The target is an acyl-CoA thioesterase from Planctomycetota.

Target sequence: MAYSNTYAIRFNDVDHARILYYPTFLHYFHCCFEDFFEHAVGFHYKRVLTEHRVGFPVVHLDVDFKSPLRFGDHVQFTLNVERIGTKSVTFHYVGKRVETEVQCVEASITTAVMNMDTYQAIELPSQYREWFTKHLAK

Starting binder: GERVVELNARELARAEPERGDDDDDALSLRAVLGEQGFRLSLTFSPGASPSRVRRIVERLWPVVARALRSQ

Modelled complex:
């Protein structure tokens, strides 16, 4: 099951000589990731970090920038879980310009699973495996 | 056709001088500028925070863009 949220492209998100400043997409991907925990999983990302002490640092990122976004556009990001590994999880993102429904960006972001006290890789805890399995892409 | 830039850890270190001994490091970057868009692949070890990933892309983008244009 996919999770979606919509963001407006702001004036300070764009390069005057060019389109959307590409690093800004990374910000939206992370916002979508945090919102997925709060709204789809029902367990806020703050609690993941502060109570469970589990982190999801990025180990690999593939992004395909397909169509430009400009000031005033709205982009809808859709998040799915692409793959669940023993010590890693891959999340898949698609961004579509709301105004035209054109896919503007697609990304696969692989995270490790980390103990936030030791900063060592750990196995994905079973509760997280159950949560993410409900959102596997088909 | 396509223009491709690949940077390994040594090349990334020279292009991105801000490295902490305990900080995450980018191990490789591959950028492809094609007719249908632009693709970017990055690998980190250990893993990087979202803000660190963004900062690395921000600092390396001018270098990558210049390399793509020179091909």
């Amino acid at each position: 099951m996919a999770y979606s949220n919509t963001y407006a492209i702001r004036f300070n998100d764009v390069d005057h000589a060019r389109i959307l400043y590409y690093p800004t997409f990374l910000h939206y991907f992370h916002c979508c990731f945090e919102d997925f925990f709060e709204h789809a999983v029902g367990f806020h990302y703050k609690r993941v970090l502060t109570e469970h002490r589990v982190g999801f640092p990025v180990v690999h990122l593939d992004v395909d920038f397909k169509s430009p976004l400009r000031f005033g556009d709205h982009v809808q990001f859709t998040l799915n879980v692409e793959r669940i590994g023993t010590k890693s999880v891959t999340f898949h993102y698609v961004g579509k310009r709301v105004e035209t429904e054109v896919q503007c960006v697609e990304a696969s972001i692989t995270t490790a699973v980390m103990n936030m006290d030791t900063y060592q890789a750990i196995e994905l805890p079973s509760q997280y495996r159950e949560w993410f399995t409900k959102h596997l892409a088909k | 056709g396509e223009r491709v830039v690949e940077l390994n850890a040594r090349e990334l270190a020279r292009a991105e001088p801000e490295r902490g001994d305990d900080d995450d490091d980018a191990l490789s970057l591959r950028a492809v500028l094609g007719e249908q868009g632009f693709r970017l692949s990055l690998t980190f070890s250990p893993g990087a925070s979202p803000s660190r990933v963004r900062r690395i892309v921000e600092r390396l983008w001018p270098v990558v863009a210049r390399a793509l244009r020179s091909q």

All structures and binding outcomes here are predictions drawn from a modeled interface, not measurements.

## Mutant 1

Q: In the binder, Leu42 hydrogen-bonds to target His60 and Leu61, Ala48 and Val53 contact target Val58, and Pro50 rests on target His30. Does predicted binding get worse or better with p.Leu42Phe/p.Ala48Ile/p.Pro50Leu/p.Val53Thr?

A: Much worse, most likely. No reliable complex emerges, so contacts cannot explain the loss, though three larger side chains may crowd the interface. The starting binder remains the working design.

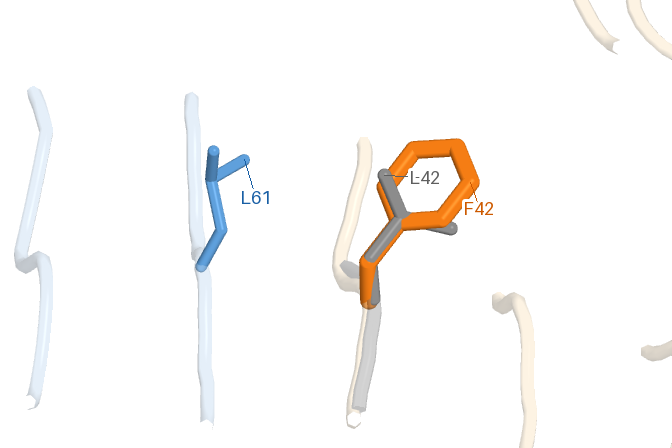
The p.Leu42Phe change beside target Leu61, with the old side chain gray, the new one orange and the target blue. These views use one predicted model apiece and draw its polar contacts as dashes; the text counts only contacts that most of the models share.

## Mutant 2

Q: Binder Phe38 lies against target Tyr22 and Phe65, Thr43 and Ala48 hydrogen-bond to target His60 and Val58 respectively, and Arg54 grazes the target helix around Leu26. Is p.Phe38Lys/p.Thr43Phe/p.Ala48Phe/p.Arg54Ser expected to increase affinity?

A: No; a large decrease is expected. The binder cannot be placed with confidence. Putting a charged lysine against two aromatic rings is one plausible cost.

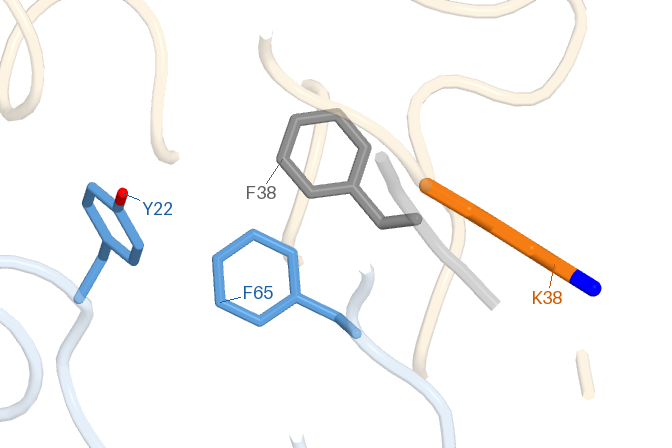
The p.Phe38Lys change with target Tyr22 and Phe65.

## Mutant 3

Q: Binder Arg39 leans on target Asp64, and Leu40 pairs its backbone with target Val63, while binder Gly47 and Arg54 make only glancing contact. Does p.Arg39Asp/p.Leu40Asn/p.Gly47Met/p.Arg54Val weaken the predicted interaction?

A: Yes, it weakens it sharply, leaving the binding geometry uncertain. Binder Asp39 may repel target Asp64, and Asn40 may be too polar for its hydrophobic surroundings.

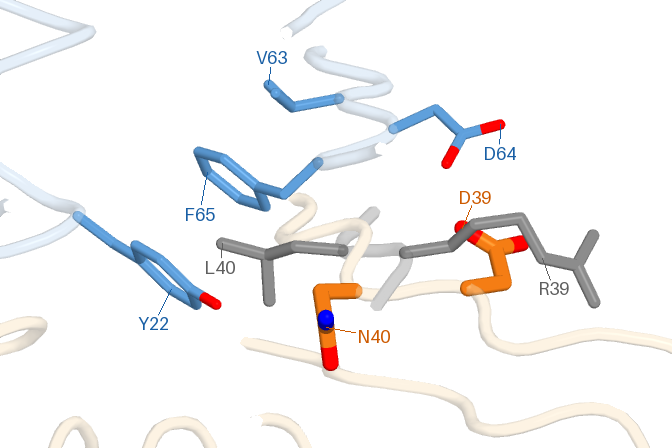
The p.Leu40Asn/p.Arg39Asp changes, overlaid on the working design's pose, with target Tyr22, Val63, Asp64 and Phe65.

## Mutant 4

Q: Binder Phe38 touches target Tyr22 and Phe65, Leu42 pairs with target Leu61, and Arg54 skims the target helix. Is binding predicted to get worse or better with p.Phe38Leu/p.Leu42Phe/p.Arg54Leu?

A: Worse, most likely. Binder Phe42 gains packing on target Leu61, as does Leu54 on target Pro23 and Leu26. However, binder Leu38 keeps target Phe65 and loses Tyr22, and the missing aromatic contact may outweigh those gains.

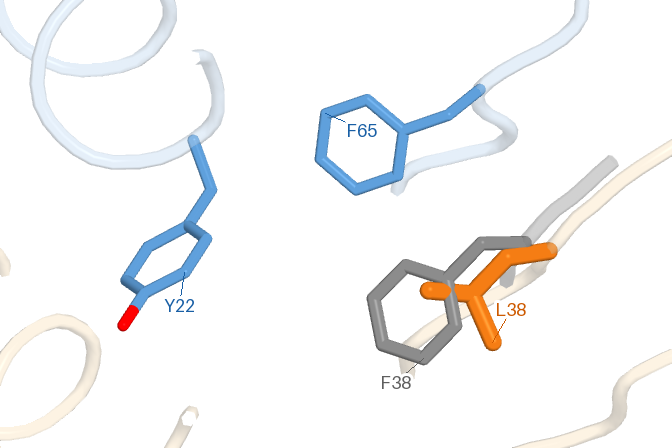
The p.Phe38Leu change with target Tyr22 and Phe65.

## Mutant 5

Q: Binder Arg39 contacts target Asp64, Phe44 covers target Val58 and Val59, Val57 meets target Pro23 and Leu26, and Glu58 meets target Tyr21 and Pro23. Is p.Arg39Leu/p.Phe44Ile/p.Val57Glu/p.Glu58Phe expected to raise affinity?

A: No; a steep drop is expected, with no dependable bound structure. Burying the charge of binder Glu57 against a nonpolar patch could be responsible, but that change is not tested alone.

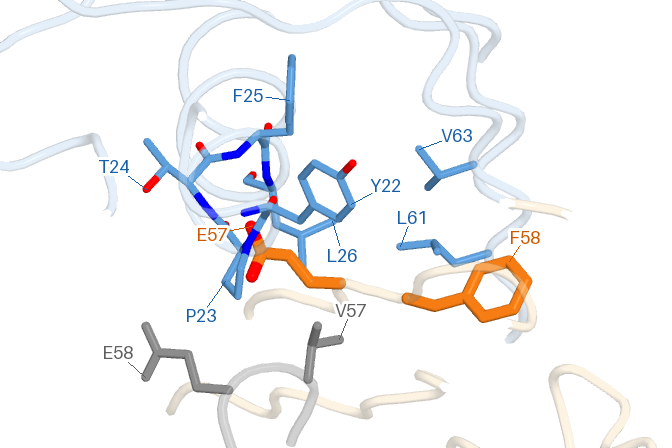
The p.Glu58Phe/p.Val57Glu changes, overlaid on the working design's pose, near target Tyr22, Pro23, Leu26 and Leu61.

## Mutant 6

Q: Binder Leu42 pairs with target Leu61, and Phe44 sits on target Val58 and Val59; binder Leu29 and Pro46 have no lasting target contact. Does p.Leu29Val/p.Leu42Ile/p.Phe44Leu/p.Pro46Gly weaken the modeled interaction?

A: Yes, it weakens it. The backbone pairing survives and binder Ile42 packs against target Leu61, but Leu44 no longer covers target Val58. That lost packing may contribute, although it need not stem from the leucine alone.

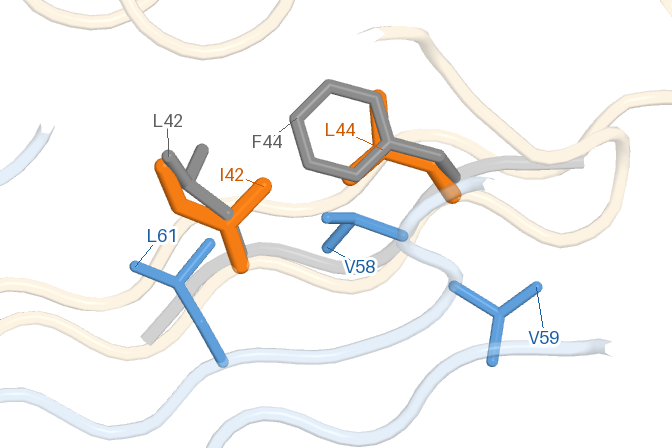
The p.Leu42Ile/p.Phe44Leu changes with target Val58, Val59 and Leu61.

## Mutant 7

Q: Binder Arg39 touches target Asp64, Phe44 covers target Val58 and Val59, Ala48 pairs with target Val58, and Arg69 sits near the like charge of target Arg18. Does predicted binding get worse or better with p.Arg39Ala/p.Phe44Asn/p.Ala48Ser/p.Arg69Gln?

A: Worse, most likely. In the binder, Asn44 and Ser48 keep their backbone bonds, but Asn44 loses the valine packing and Ala39 hardly reaches the target. Removing the like charge apparently cannot compensate.

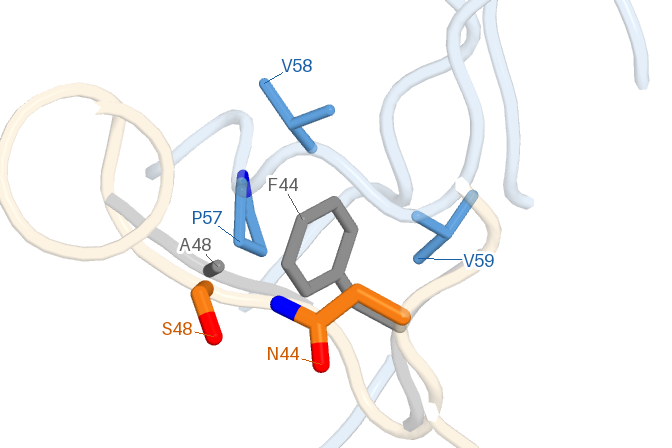
The p.Phe44Asn/p.Ala48Ser changes with target Pro57, Val58 and Val59.

## Mutant 8

Q: On the binder's strand, Ser41 hydrogen-bonds to target Asp62; on its helix, Pro50 meets target His30 and Trp61 meets target Tyr22. Is p.Ser41Val/p.Pro50Ser/p.Trp61Leu expected to increase affinity?

A: Yes, an increase is expected, and this becomes the working design. Binder Leu61 nestles among target Ile19, Tyr22 and Pro23, while binder Val41 and Ser50 pack against the same partners as before. Binder Arg39 gains a salt bridge to target Asp62, though backbone bonds to target His60 and Val58 lapse. Leucine may fit the helical patch better, and valine generally favors strands.

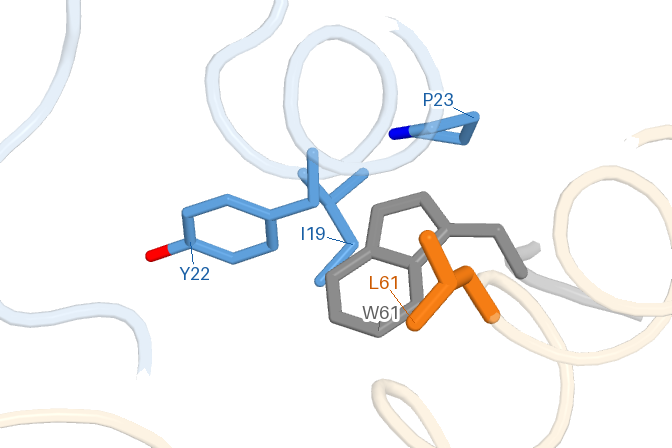
The p.Trp61Leu change with target Ile19, Tyr22 and Pro23.

## Mutant 9

Q: Binder Leu40 pairs with target Val63. More faintly, Ser45 touches target Val58 and Val59, Gly47 target Pro57 and Met114, and Arg54 the target helix. Does p.Leu40Trp/p.Ser45Tyr/p.Gly47Tyr/p.Arg54Ser weaken the predicted interaction?

A: Yes, greatly. Binder Tyr45 loses contact, yet Trp40 reaches target Phe65, and Tyr47 packs against target Pro57 and Met114 and bonds to the backbone of target Tyr119. These contacts do not explain the loss.

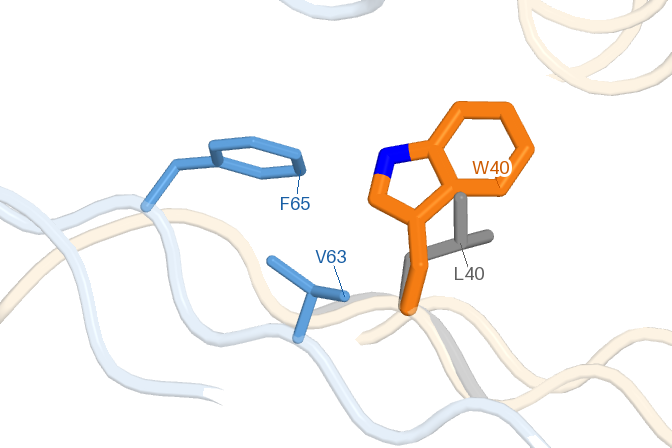
The p.Leu40Trp change with target Val63 and Phe65.

## Mutant 10

Q: Binder Phe38 contacts target Tyr22 and Phe65, Leu40 target Val63, Val57 target Leu26, and Leu61 target Ile19, Tyr22 and Pro23. Is binding predicted to get worse or better with p.Phe38Asp/p.Leu40Trp/p.Val57Ile/p.Leu61Ala?

A: Worse, most likely. Binder Asp38 forms a salt bridge with target Arg18, and binder Trp40 and Ile57 add packing. But binder Ala61 retains only target Ile19, and Thr43 loses its bond to target His60. The additions may not replace what phenylalanine and leucine supply.

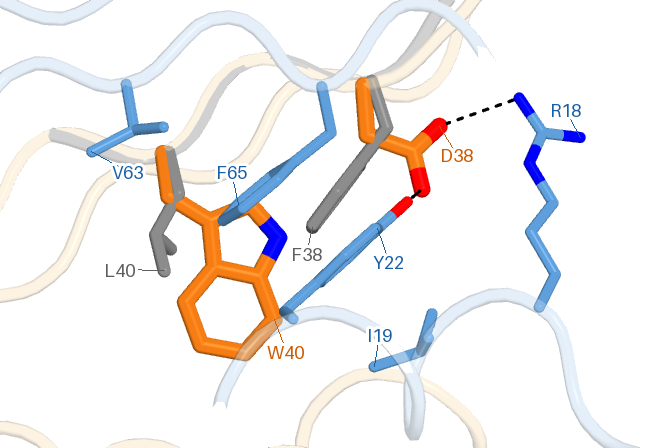
The p.Phe38Asp/p.Leu40Trp changes with target Arg18, Ile19, Tyr22, Val63 and Phe65.

## Mutant 11

Q: Binder Gly37 brushes target Phe65, Phe38 lies on target Tyr22 and Phe65, Ala48 grazes target Pro57 and Val58, and Val53 presses on target Val58. Is p.Gly37Tyr/p.Phe38Tyr/p.Ala48Tyr/p.Val53Leu expected to raise affinity?

A: No; a large decrease is expected, and no convincing docked arrangement appears. All four residues grow, so crowding is possible, but its source is unclear.

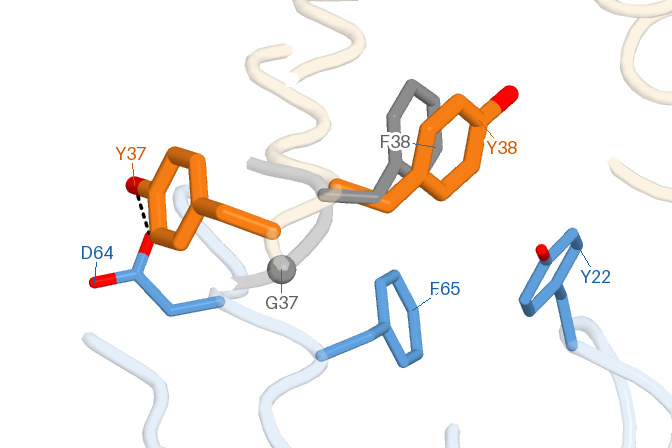
The p.Phe38Tyr/p.Gly37Tyr changes with target Tyr22, Asp64 and Phe65.

## Mutant 12

Q: Binder Gln36 skims target Lys66, Phe38 meets target Tyr22 and Phe65, Arg39 bridges to target Asp62, and Leu40 pairs with target Val63. Does p.Gln36Arg/p.Phe38Lys/p.Arg39Lys/p.Leu40Ile weaken the modeled interaction?

A: Yes, severely. The binder's placement becomes unreliable, as in mutant 2, which also carries Lys38. Lost aromatic packing is a likely factor, and added positive charge near target Lys66 may be another.

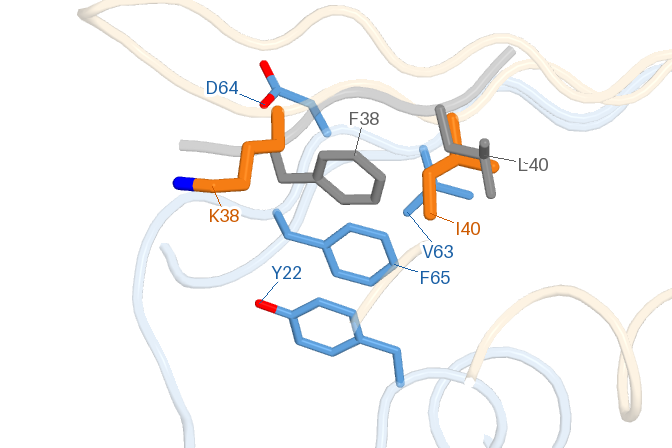
The p.Phe38Lys/p.Leu40Ile changes with target Tyr22, Val63, Asp64 and Phe65.

## Mutant 13

Q: Binder Gln36 grazes target Lys66, Leu40 pairs with target Val63, Val41 touches target Asp62, and Leu61 covers target Ile19, Tyr22 and Pro23. Does predicted binding get worse or better with p.Gln36Arg/p.Leu40Ala/p.Val41Ile/p.Leu61Val?

A: Much worse, most likely. Binder Ala40 and Ile41 keep the strand contacts and Arg36 gains a backbone hydrogen bond with target Tyr22, but binder Val61 has no steady partner. Valine seems too short to cover that patch, like alanine in mutant 10.

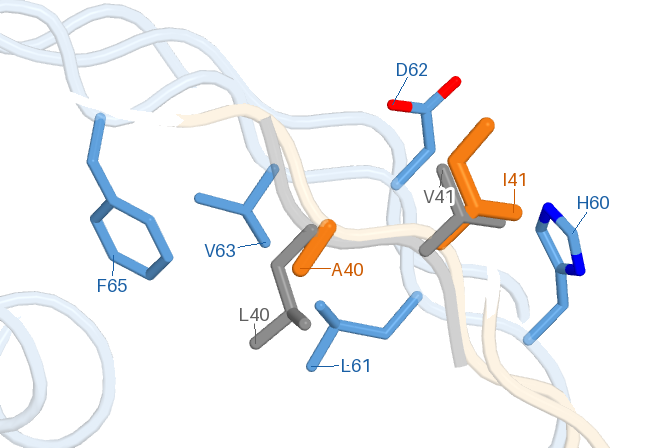
The p.Leu40Ala/p.Val41Ile changes with target His60, Leu61, Asp62, Val63 and Phe65.

## Mutant 14

Q: Binder Phe38 rests on target Tyr22 and Phe65, Phe44 rests on target Val58 and Val59, and Arg54 brushes the target helix. Is p.Phe38Tyr/p.Phe44Leu/p.Arg54Glu expected to increase affinity?

A: No; a decrease is expected. Binder Leu44 holds both valines, and Glu54 engages target Leu26 and His27. Binder Tyr38 trades target Tyr22 for Leu20 and Tyr21, bonding to the latter's backbone. Accommodating its hydroxyl may disturb the fit.

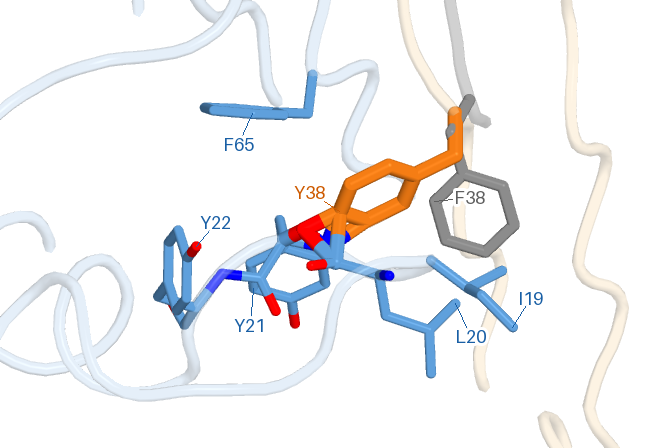
The p.Phe38Tyr change with target Ile19, Leu20, Tyr21, Tyr22 and Phe65.

## Mutant 15

Q: Binder Leu42 pairs with target Leu61, Phe44 covers target Val58 and Val59, Pro46 touches target Val59, and Ala48 grazes target Pro57 and Val58. Does p.Leu42Val/p.Phe44Leu/p.Pro46Gly/p.Ala48Tyr weaken the predicted interaction?

A: No, it is predicted to tighten, and all four changes enter the working design. Binder Val42 packs against target Leu61 and restores the backbone bond to target His60. Binder Leu44 holds both valines, Gly46 makes little contact, and Tyr48 pairs with the backbone of target Val58. Since mutant 6 shares Leu44 and Gly46, strand-favoring Val42 and the reattached loop at Tyr48 are likelier contributors.

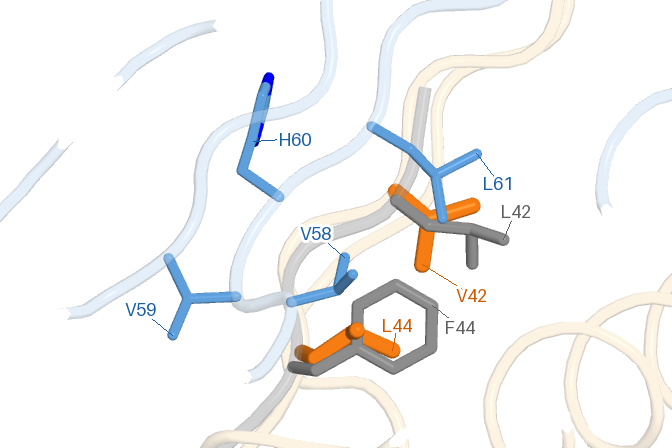
The p.Phe44Leu/p.Leu42Val changes with target Val58, Val59, His60 and Leu61.

## Mutant 16

Q: Binder Phe38 contacts target Tyr22 and Phe65, Gly47 skims target Pro57 through Val59, and Glu58 leans on target Pro23. Is binding predicted to get worse or better with p.Phe38Tyr/p.Gly47Met/p.Glu58Ala?

A: Much worse, most likely, with no trustworthy complex to inspect. Binder Tyr38 also appears in mutants 11 and 14, suggesting that its hydroxyl suits this site poorly.

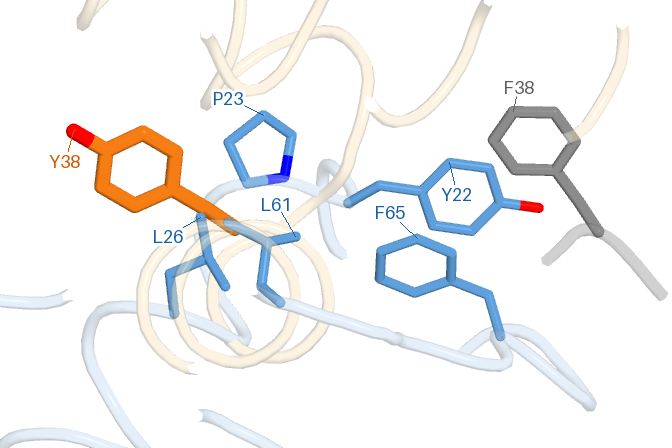
The p.Phe38Tyr change, overlaid on the working design's pose, with target Tyr22, Pro23, Leu26, Leu61 and Phe65.

## Mutant 17

Q: In the binder's loops, Asp21 and Ala26 lack steady target contacts and Gly47 skims target Pro57 through Val59; binder Glu58 touches target Pro23. Is p.Asp21Pro/p.Ala26Val/p.Gly47Met/p.Glu58Ala expected to raise affinity?

A: Yes, an increase is expected, making this the working design. Binder Met47 reaches target Pro57, Val59, Ala112 and Met114, a hydrophobic patch that plausibly suits its flexible side chain. Binder Ala58 keeps target Pro23, while binder Pro21 and Val26 stay off the interface. This points further toward Tyr38 as the trouble in mutant 16, although those two loop changes could also matter.

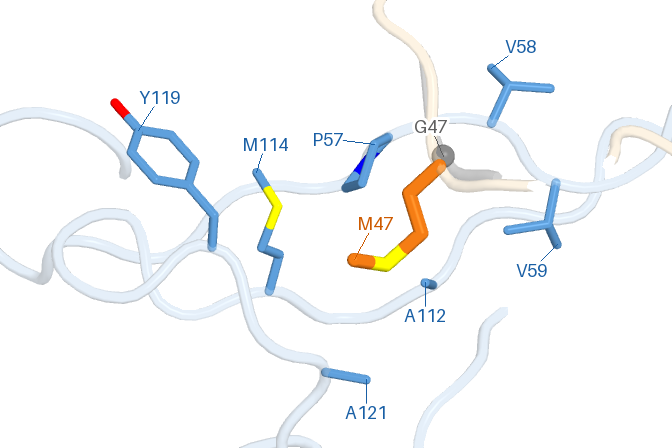
The p.Gly47Met change among target Pro57, Val59, Ala112, Met114 and their neighbors.

## Mutant 18

Q: Binder Leu40, Val42 and Tyr48 pair with target Val63, Leu61 and Val58 respectively, and binder Val57 touches target Leu26 and Leu61. Does p.Leu40Val/p.Val42Tyr/p.Tyr48Ile/p.Val57Ile weaken the modeled interaction?

A: Yes, it weakens it greatly, so the working design stands. No bound arrangement is well supported. Binder Tyr42 and Ile57 may compete for space around target Leu61.

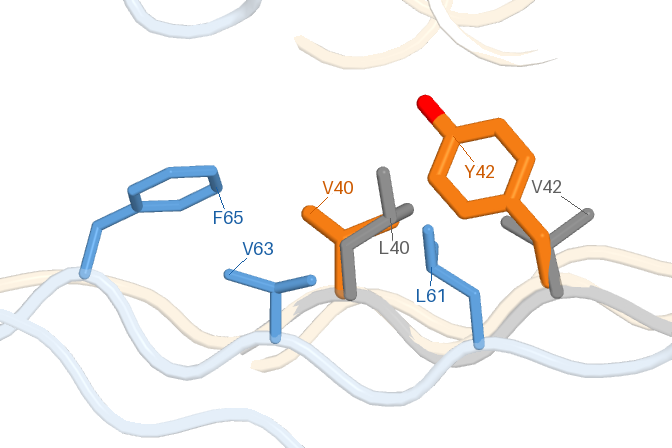
The p.Val42Tyr/p.Leu40Val changes with target Leu61, Val63 and Phe65.

## What the predictions favor

The best design is mutant 17, which also carries the changes of mutants 8 and 15 and is predicted to bind far better than the start, with a confidently modeled interface.

Final binder: GERVVELNARELARAEPERGPDDDDVLSLRAVLGEQGFRLVVTLSGMYSSSRVRRIVARLLPVVARALRSQ

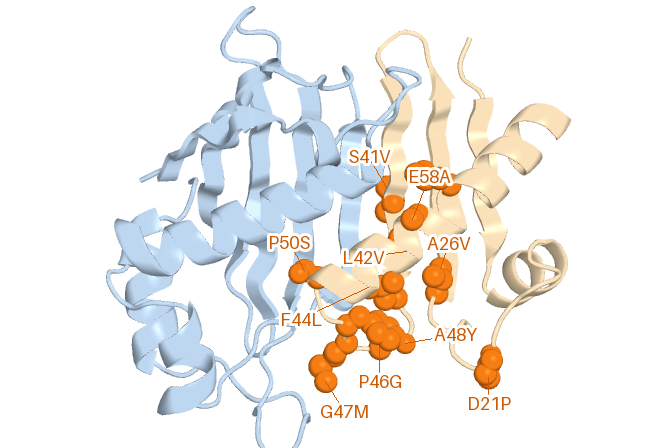
The final complex, with the target pale blue, the binder pale orange and side chains that differ from the start as orange spheres.

The predictions favor a binder whose backbone pairs along target Val58 through Phe65, using binder positions 38, 40, 42, 44 and 48. On that strand they favor Phe38 against target Tyr22 and Phe65, Arg39 beside acidic target Asp62 and Asp64, and leucine at 40. Compact Val42 suits target Leu61, and a hydrophobic residue at binder position 44 covers target Val58 and Val59.

Around the strand, they favor mostly nonpolar packing: binder Met47 by target Pro57 and Met114, Val57 on target Leu26, and Leu61 on target Tyr22 and Pro23. Binder Ser50 adds a hydrogen bond to target His30, and Arg54 lies along the same target helix.

They disfavor replacing binder Phe38, even with tyrosine, or replacing Arg39, Leu40 or Arg54. Aromatic rings at binder position 42, asparagine at 44, glutamate at 57 and side chains shorter than leucine at 61 also accompany losses, and extra contacts alone do not ensure better predicted binding. Because every mutant combines several changes, each of these preferences is an inference.